User: What surface does this minibinder cover on its target, elongation factor 1-beta from a Candidatus Bathyarchaeota archaeon?

Target sequence: MKERLVMVQLKIFPENNEVNLEKLKRDITSVLPQTMNIKKIVEEDLAYGYKVLKAFITMPEETEGGTTKLEEIISSVSGVTQVDVELVWRYEF

Starting binder: SRKIRELRRRARVFLADFDVDAILDEVERLGLSPEEAAEALAEVAADEVNDRFRRRGESRRVTERDKETIFDIYIEDIREALAQ

Backbone model:
Amino acid sequence: MKERLVMVQLKIFPENNEVNLEKLKRDITSVLPQTMNIKKIVEEDLAYGYKVLKAFITMPEETEGGTTKLEEIISSVSGVTQVDVELVWRYEF
Amino acid sequence: SRKIRELRRRARVFLADFDVDAILDEVERLGLSPEEAAEALAEVAADEVNDRFRRRGESRRVTERDKETIFDIYIEDIREALAQ
Repeated sequence: MKERLVMVQLKIFPENNEVNLEKLKRDITSVLPQTMNIKKIVEEDLAYGYKVLKAFITMPEETEGGTTKLEEIISSVSGVTQVDVELVWRYEF
Repeated sequence: SRKIRELRRRARVFLADFDVDAILDEVERLGLSPEEAAEALAEVAADEVNDRFRRRGESRRVTERDKETIFDIYIEDIREALAQ
């Protein structure tokens, strides 16, 4: 039986422009439970010297509380000041 | 194109049962390139999100930039699945 997944597109705000983004990506990866998987992370420039991460993460459609758990997990990572869920859709792979 | 529109229609009809195996079967049946399949899937994803925005009364829509990233994700998935 194959579990149904959703893709969640999030914007992740580092607390300042000095946060090491490669370390931040590794830290985010390390805190996710086995049911939540990163498909892609891109960097976006918001202002001179300040970048945010746009992350695409799969999780089970039936995850209790929806995206709230994912938001809380990522928000707990040192160097993250804000997490915004932008898009959610059913994901077939 | 007509092939892309057909894949989008079948995705809607099969909803819960439209998994990777069904996608690959339709790609082969319709003779879609990986690019055409990824485009169709990105459009289906955007349709689902935009339907949710509309039902919530939001004017926001999936941007072309976001759809391009969604396409990039799907084409990698399709190519990987075909390589197996």

Advisor: It covers a face of the target's strands, including F56, L87 and W89, and the tail, Y91 to F93. Charged target residues such as K39, E44 and R90 border this greasy patch. Binder helices 3 and 4 make most of the contacts, and helix 2 meets the tail. All structures and outcomes here are computed by a model, not measured in experiments.

User: With the starting binder as the baseline, what do T69->V and I78->D do?

Advisor: Predicted binding is sharply reduced, and the variant cannot be placed reliably. In the baseline's helix 4, T69 rests against target K40 and F56, and I78 against target F93. A charge beside that aromatic ring may be costly, but neither mutation is tested alone.

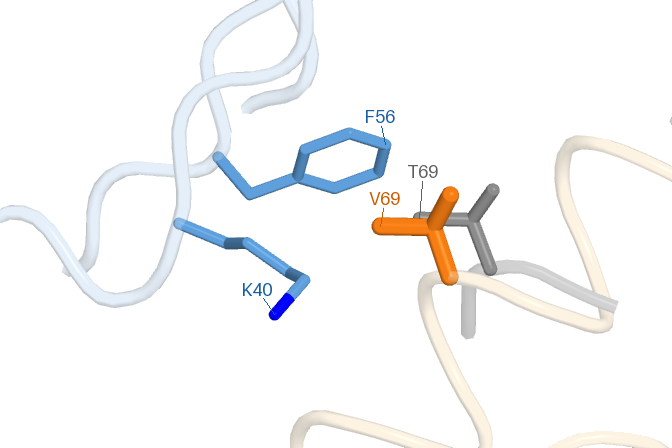
T69->V near target K40 and F56, with the old side chain gray, the new one orange and target residues blue. Each close-up shows one of several predicted models, with close polar atoms joined by dashes; the text goes by what most predictions agree on, which may be fewer bonds.

User: What about I23->L with D77->S?

Advisor: Predicted binding is essentially unchanged, so the baseline stays. In helix 2, L23 only grazes target F93, where isoleucine lay against E92 and F93. S77 trades a salt bridge with target K39 for a hydrogen bond and keeps its contacts with Y91 and F93, suggesting that the charge is dispensable.

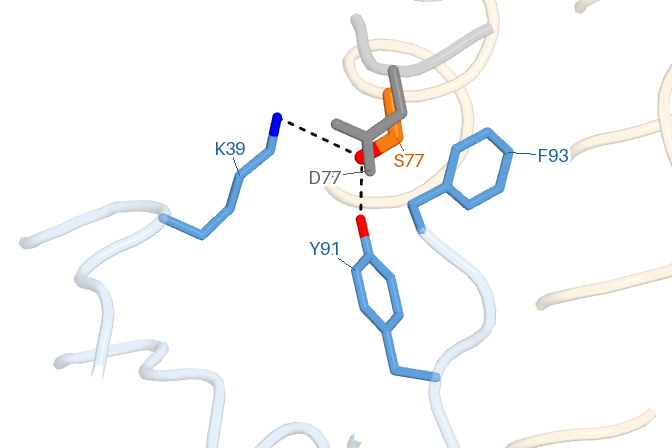
D77->S with target K39, Y91 and F93.

User: And A45->L with I70->Q?

Advisor: The modelled interface deteriorates badly. Both positions, in helices 3 and 4, still touch target W89, but binder I23 and L41 lose the target's tail. Extra bulk at 45 or a polar amide at 70 may fit poorly against the tryptophan.

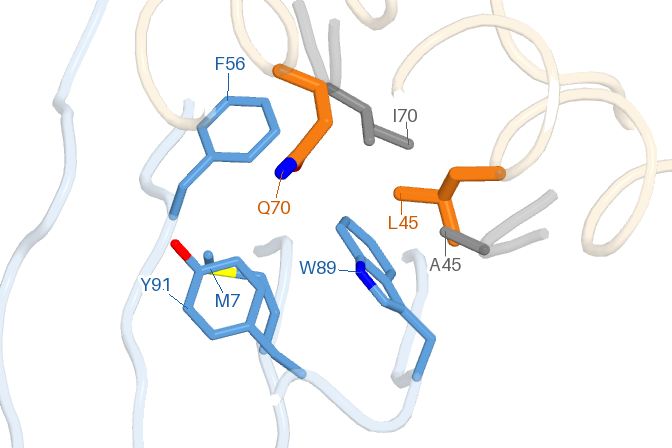
A45->L and I70->Q among target M7, F56, W89 and Y91.

User: How do D66->E and D77->L fare?

Advisor: They are predicted to weaken binding greatly, leaving no trustworthy pose. Binder D66 hydrogen-bonds to target Q9 and pairs with K54, and a longer side chain may upset that geometry. Leucine at 77 cannot form the hydrogen bonds to target K39 and Y91 that even serine makes.

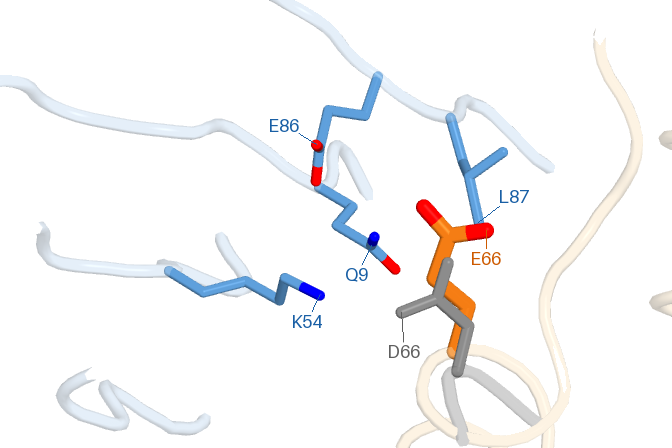
D66->E near target Q9, K54, E86 and L87, with the variant laid onto the baseline's pose.

User: Suppose helix 3 takes L41->F and V49->K?

Advisor: Predicted binding falls steeply. F41 touches target E92 as well as F93, while K49 keeps valine's neighbours, target L87 and W89, and adds a hydrogen bond to Q9. That bond may not repay placing a charge among hydrophobic residues, though the phenylalanine could also contribute.

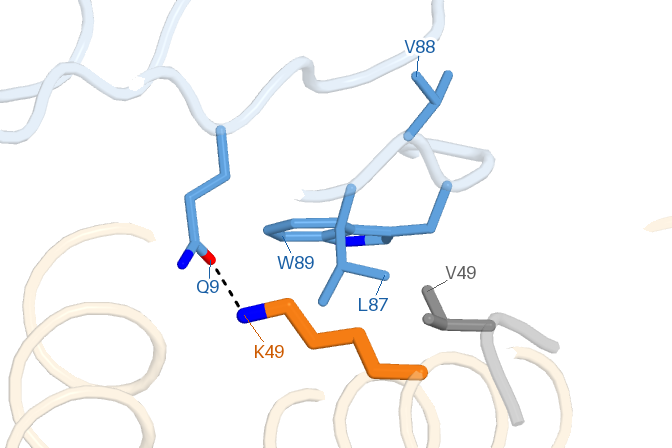
V49->K with target Q9, L87, V88 and W89.

User: What happens with L41->I and R65->S?

Advisor: The modelled interface deteriorates. Binder L41 touched target F93, and R65 in helix 4 formed a salt bridge with target E44. Neither replacement keeps a steady contact, so either loss could matter.

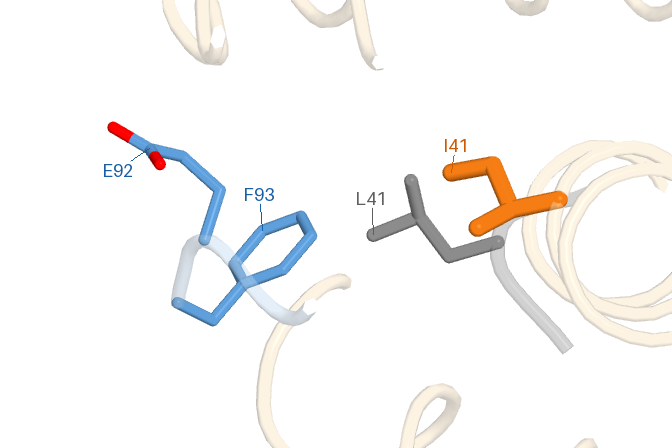
L41->I near target E92 and F93.

User: And L41->K with Y74->K?

Advisor: Predicted binding is greatly reduced, with no dependable binding arrangement. Both original residues lie against target F93, and Y74 in helix 4 also touches target Y91 and hydrogen-bonds to E92. Lysines are probably poor partners for those rings.

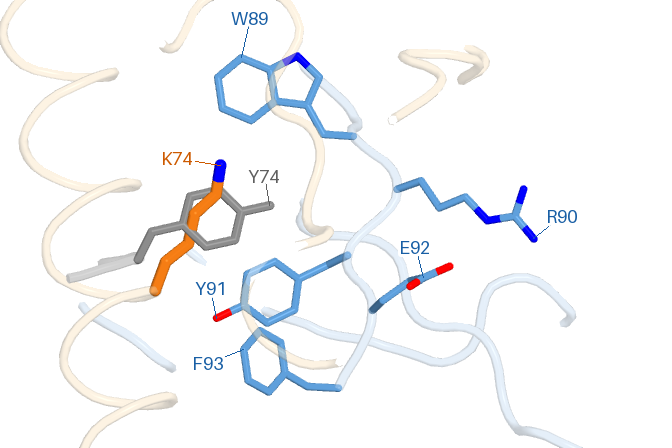
Y74->K beside target W89 through F93.

User: What about A45->V and I73->L?

Advisor: This pair is predicted to weaken binding. V45 still meets target W89, but binder V49 no longer does. In helix 4, L73 keeps target M7, K39 and F56, loses K40, and gains W89 and a backbone hydrogen bond to Y91. Both mutations are conservative, hinting that shape matters here.

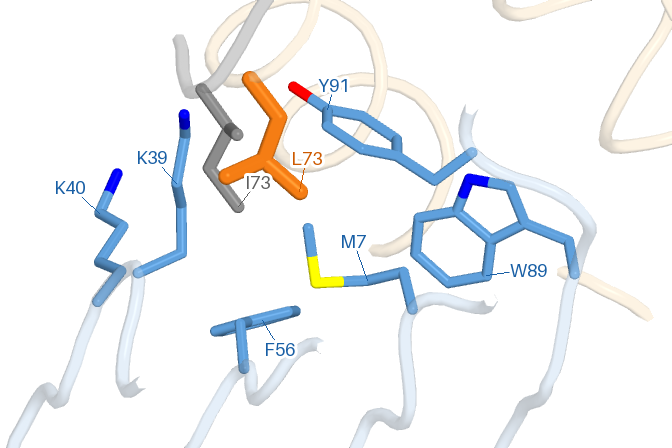
I73->L among target M7, K39, K40, F56, W89 and Y91.

User: What does L15->M do in helix 1?

Advisor: Predicted binding is improved, and this variant becomes the baseline. Methionine, like leucine, only brushes target R90. Elsewhere, binder I73 gains target Y91 but loses M7, and binder L41 leaves F93. These contacts do not clearly explain the gain.

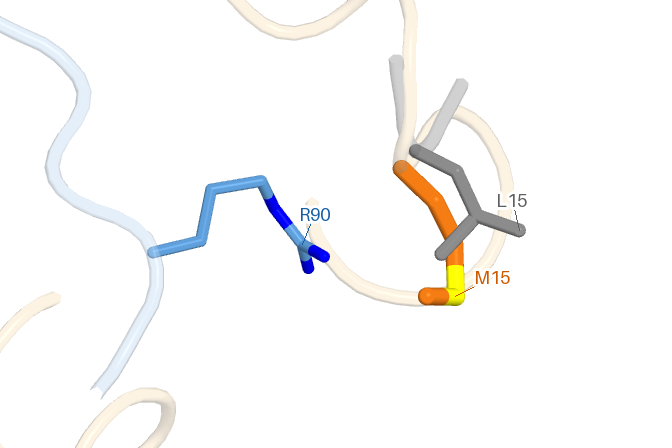
L15->M beside target R90.

User: And A45->T on that baseline?

Advisor: The modelled interface deteriorates. Threonine still touches target W89, but binder Y74 loses a hydrogen bond to that residue and I23 loses the target's tail. This mutation comes alone, and with the leucine and valine variants it suggests little room beyond a methyl group.

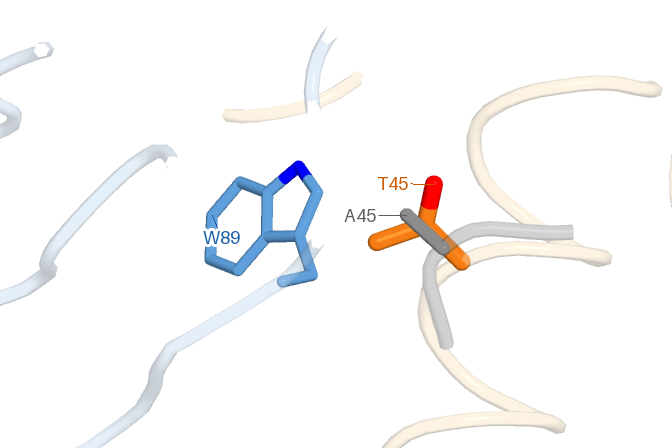
A45->T against target W89.

User: How about R65->Y with I70->L?

Advisor: A large drop in binding is predicted. R65, which in this baseline only skims target E43 and E44, gives way to a tyrosine skimming V42. L70 stays on target W89, while binder D66 loses its hydrogen bond to Q9. Helix 4 may sit less well, though the cause is unclear.

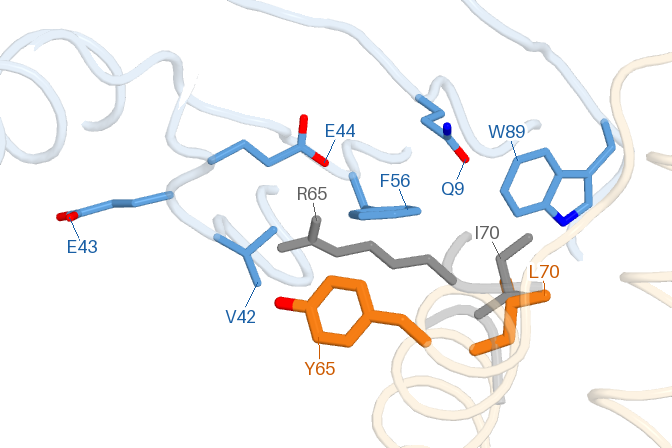
R65->Y and I70->L with target Q9, V42, E43, E44, F56 and W89.

User: And A16->I with I23->N?

Advisor: The modelled interface deteriorates severely, and the binder's position becomes uncertain. A16 in helix 1 makes a backbone hydrogen bond to target R4, and I23 lies against target E92 and F93. Asparagine removes hydrophobic surface that leucine retained, a possible cause alongside the added bulk at 16.

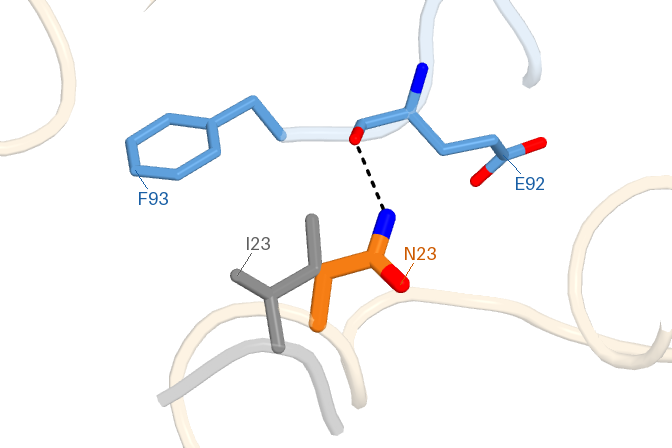
I23->N near target E92 and F93.

User: What do A16->D and F18->N do?

Advisor: They are predicted to strengthen binding, and both join the baseline. D16 keeps the backbone bond to target R4. In the following loop, N18 settles against R4, whereas phenylalanine just grazed target E92. Binder M15 and V20 now reach E92 as I23 leaves the tail. Polar residues plausibly suit this charged edge, though the credit cannot be divided.

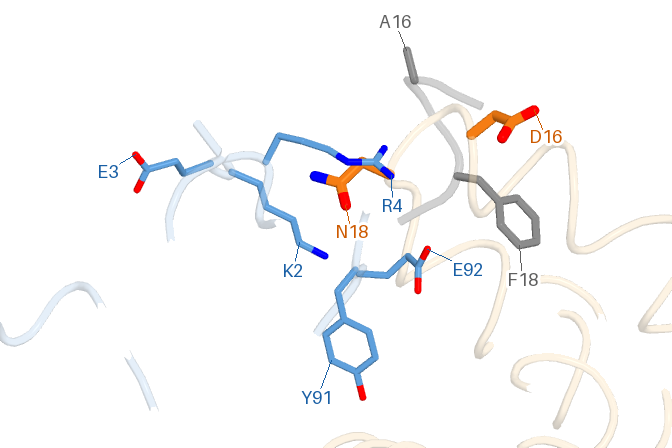
A16->D and F18->N with target K2, E3, R4, Y91 and E92.

User: What about T63->S with D66->S?

Advisor: The modelled interface improves, so both mutations are carried forward. Loop position 63 has no steady target contact either way. S66 keeps the hydrogen bond to target Q9, giving up the K54 salt bridge but removing a negative charge near target E44 and E86. That relief may help, although it is not isolated. Binder D16 also gains a salt bridge with target R90, and I70 reaches F56.

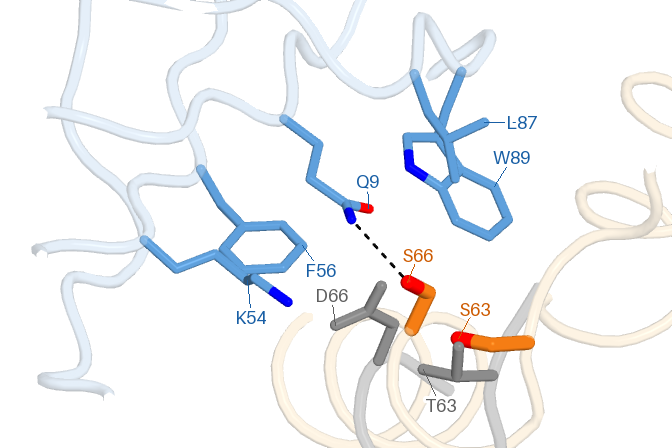
T63->S and D66->S with target Q9, K54, F56, L87 and W89.

User: And E48->Q with I73->V?

Advisor: Predicted binding is strongly reduced. In helix 3, E48 lay against target R90, but neutral Q48 has no stable contact, and binder D16 loses its salt bridge there. The shorter V73 gains target W89 but loses K39 and K40. Lost charge and lost reach are both plausible causes.

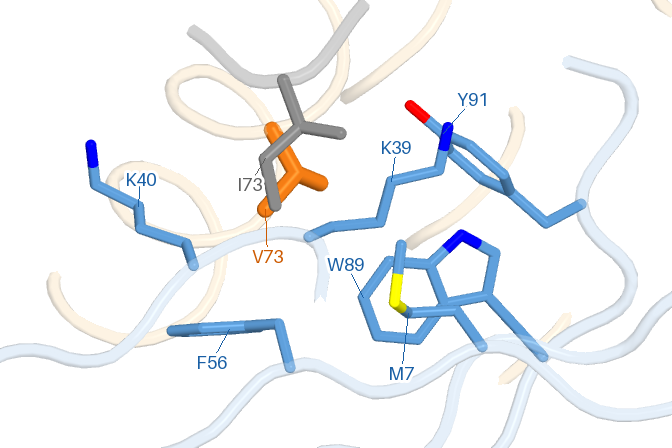
I73->V among target M7, K39, K40, F56, W89 and Y91.

User: What does D16->E do?

Advisor: It is predicted to weaken binding. Glutamate preserves the backbone bond to target R4 and the salt bridge with R90, but binder E48 loses R90, and A45 and V62 lose target W89. The extra methylene may shift the binder, so length seems to matter even at equal charge.

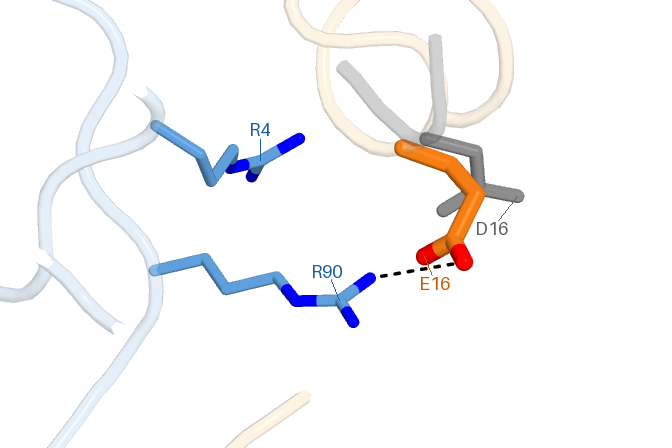
D16->E with target R4 and R90.

User: Which design is best overall?

Advisor: The baseline carrying L15->M, A16->D, F18->N, T63->S and D66->S. Its predicted binding is far better than the starting binder's, and its interface is modelled with confidence.

Final binder: SRKIRELRRRARVFMDDNDVDAILDEVERLGLSPEEAAEALAEVAADEVNDRFRRRGESRRVSERSKETIFDIYIEDIREALAQ

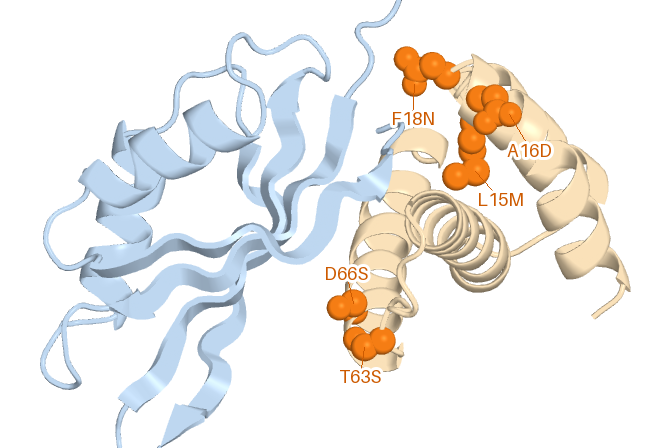
The final complex, with the target pale blue, the binder pale orange and side chains that differ from the start as orange spheres.

User: So what does this target want from a binder?

Advisor: The predictions favor a closely fitted hydrophobic centre, though paired mutations leave many individual roles uncertain. Target W89 takes a small alanine at binder 45, with V49, V62 and I70 around it. Binder T69 and I73 cover target F56 and K40, and F53 covers L87. The target's tail meets binder V20, L24, Y74 and I78, with a hydrogen-bonding side chain at 77.

Around the rim, the predictions favor M15, aspartate at 16 and asparagine at 18 near target R4 and R90, glutamate at 48 beside R90, and a small neutral serine at 66 for target Q9. Binder R52 and R60 hydrogen-bond to the target's backbone.

They disfavor enlarging binder position 45, lengthening the acid at 16, reshaping I70 or I73, and putting charges at 49, 74 or 78 against the target's hydrophobic side chains.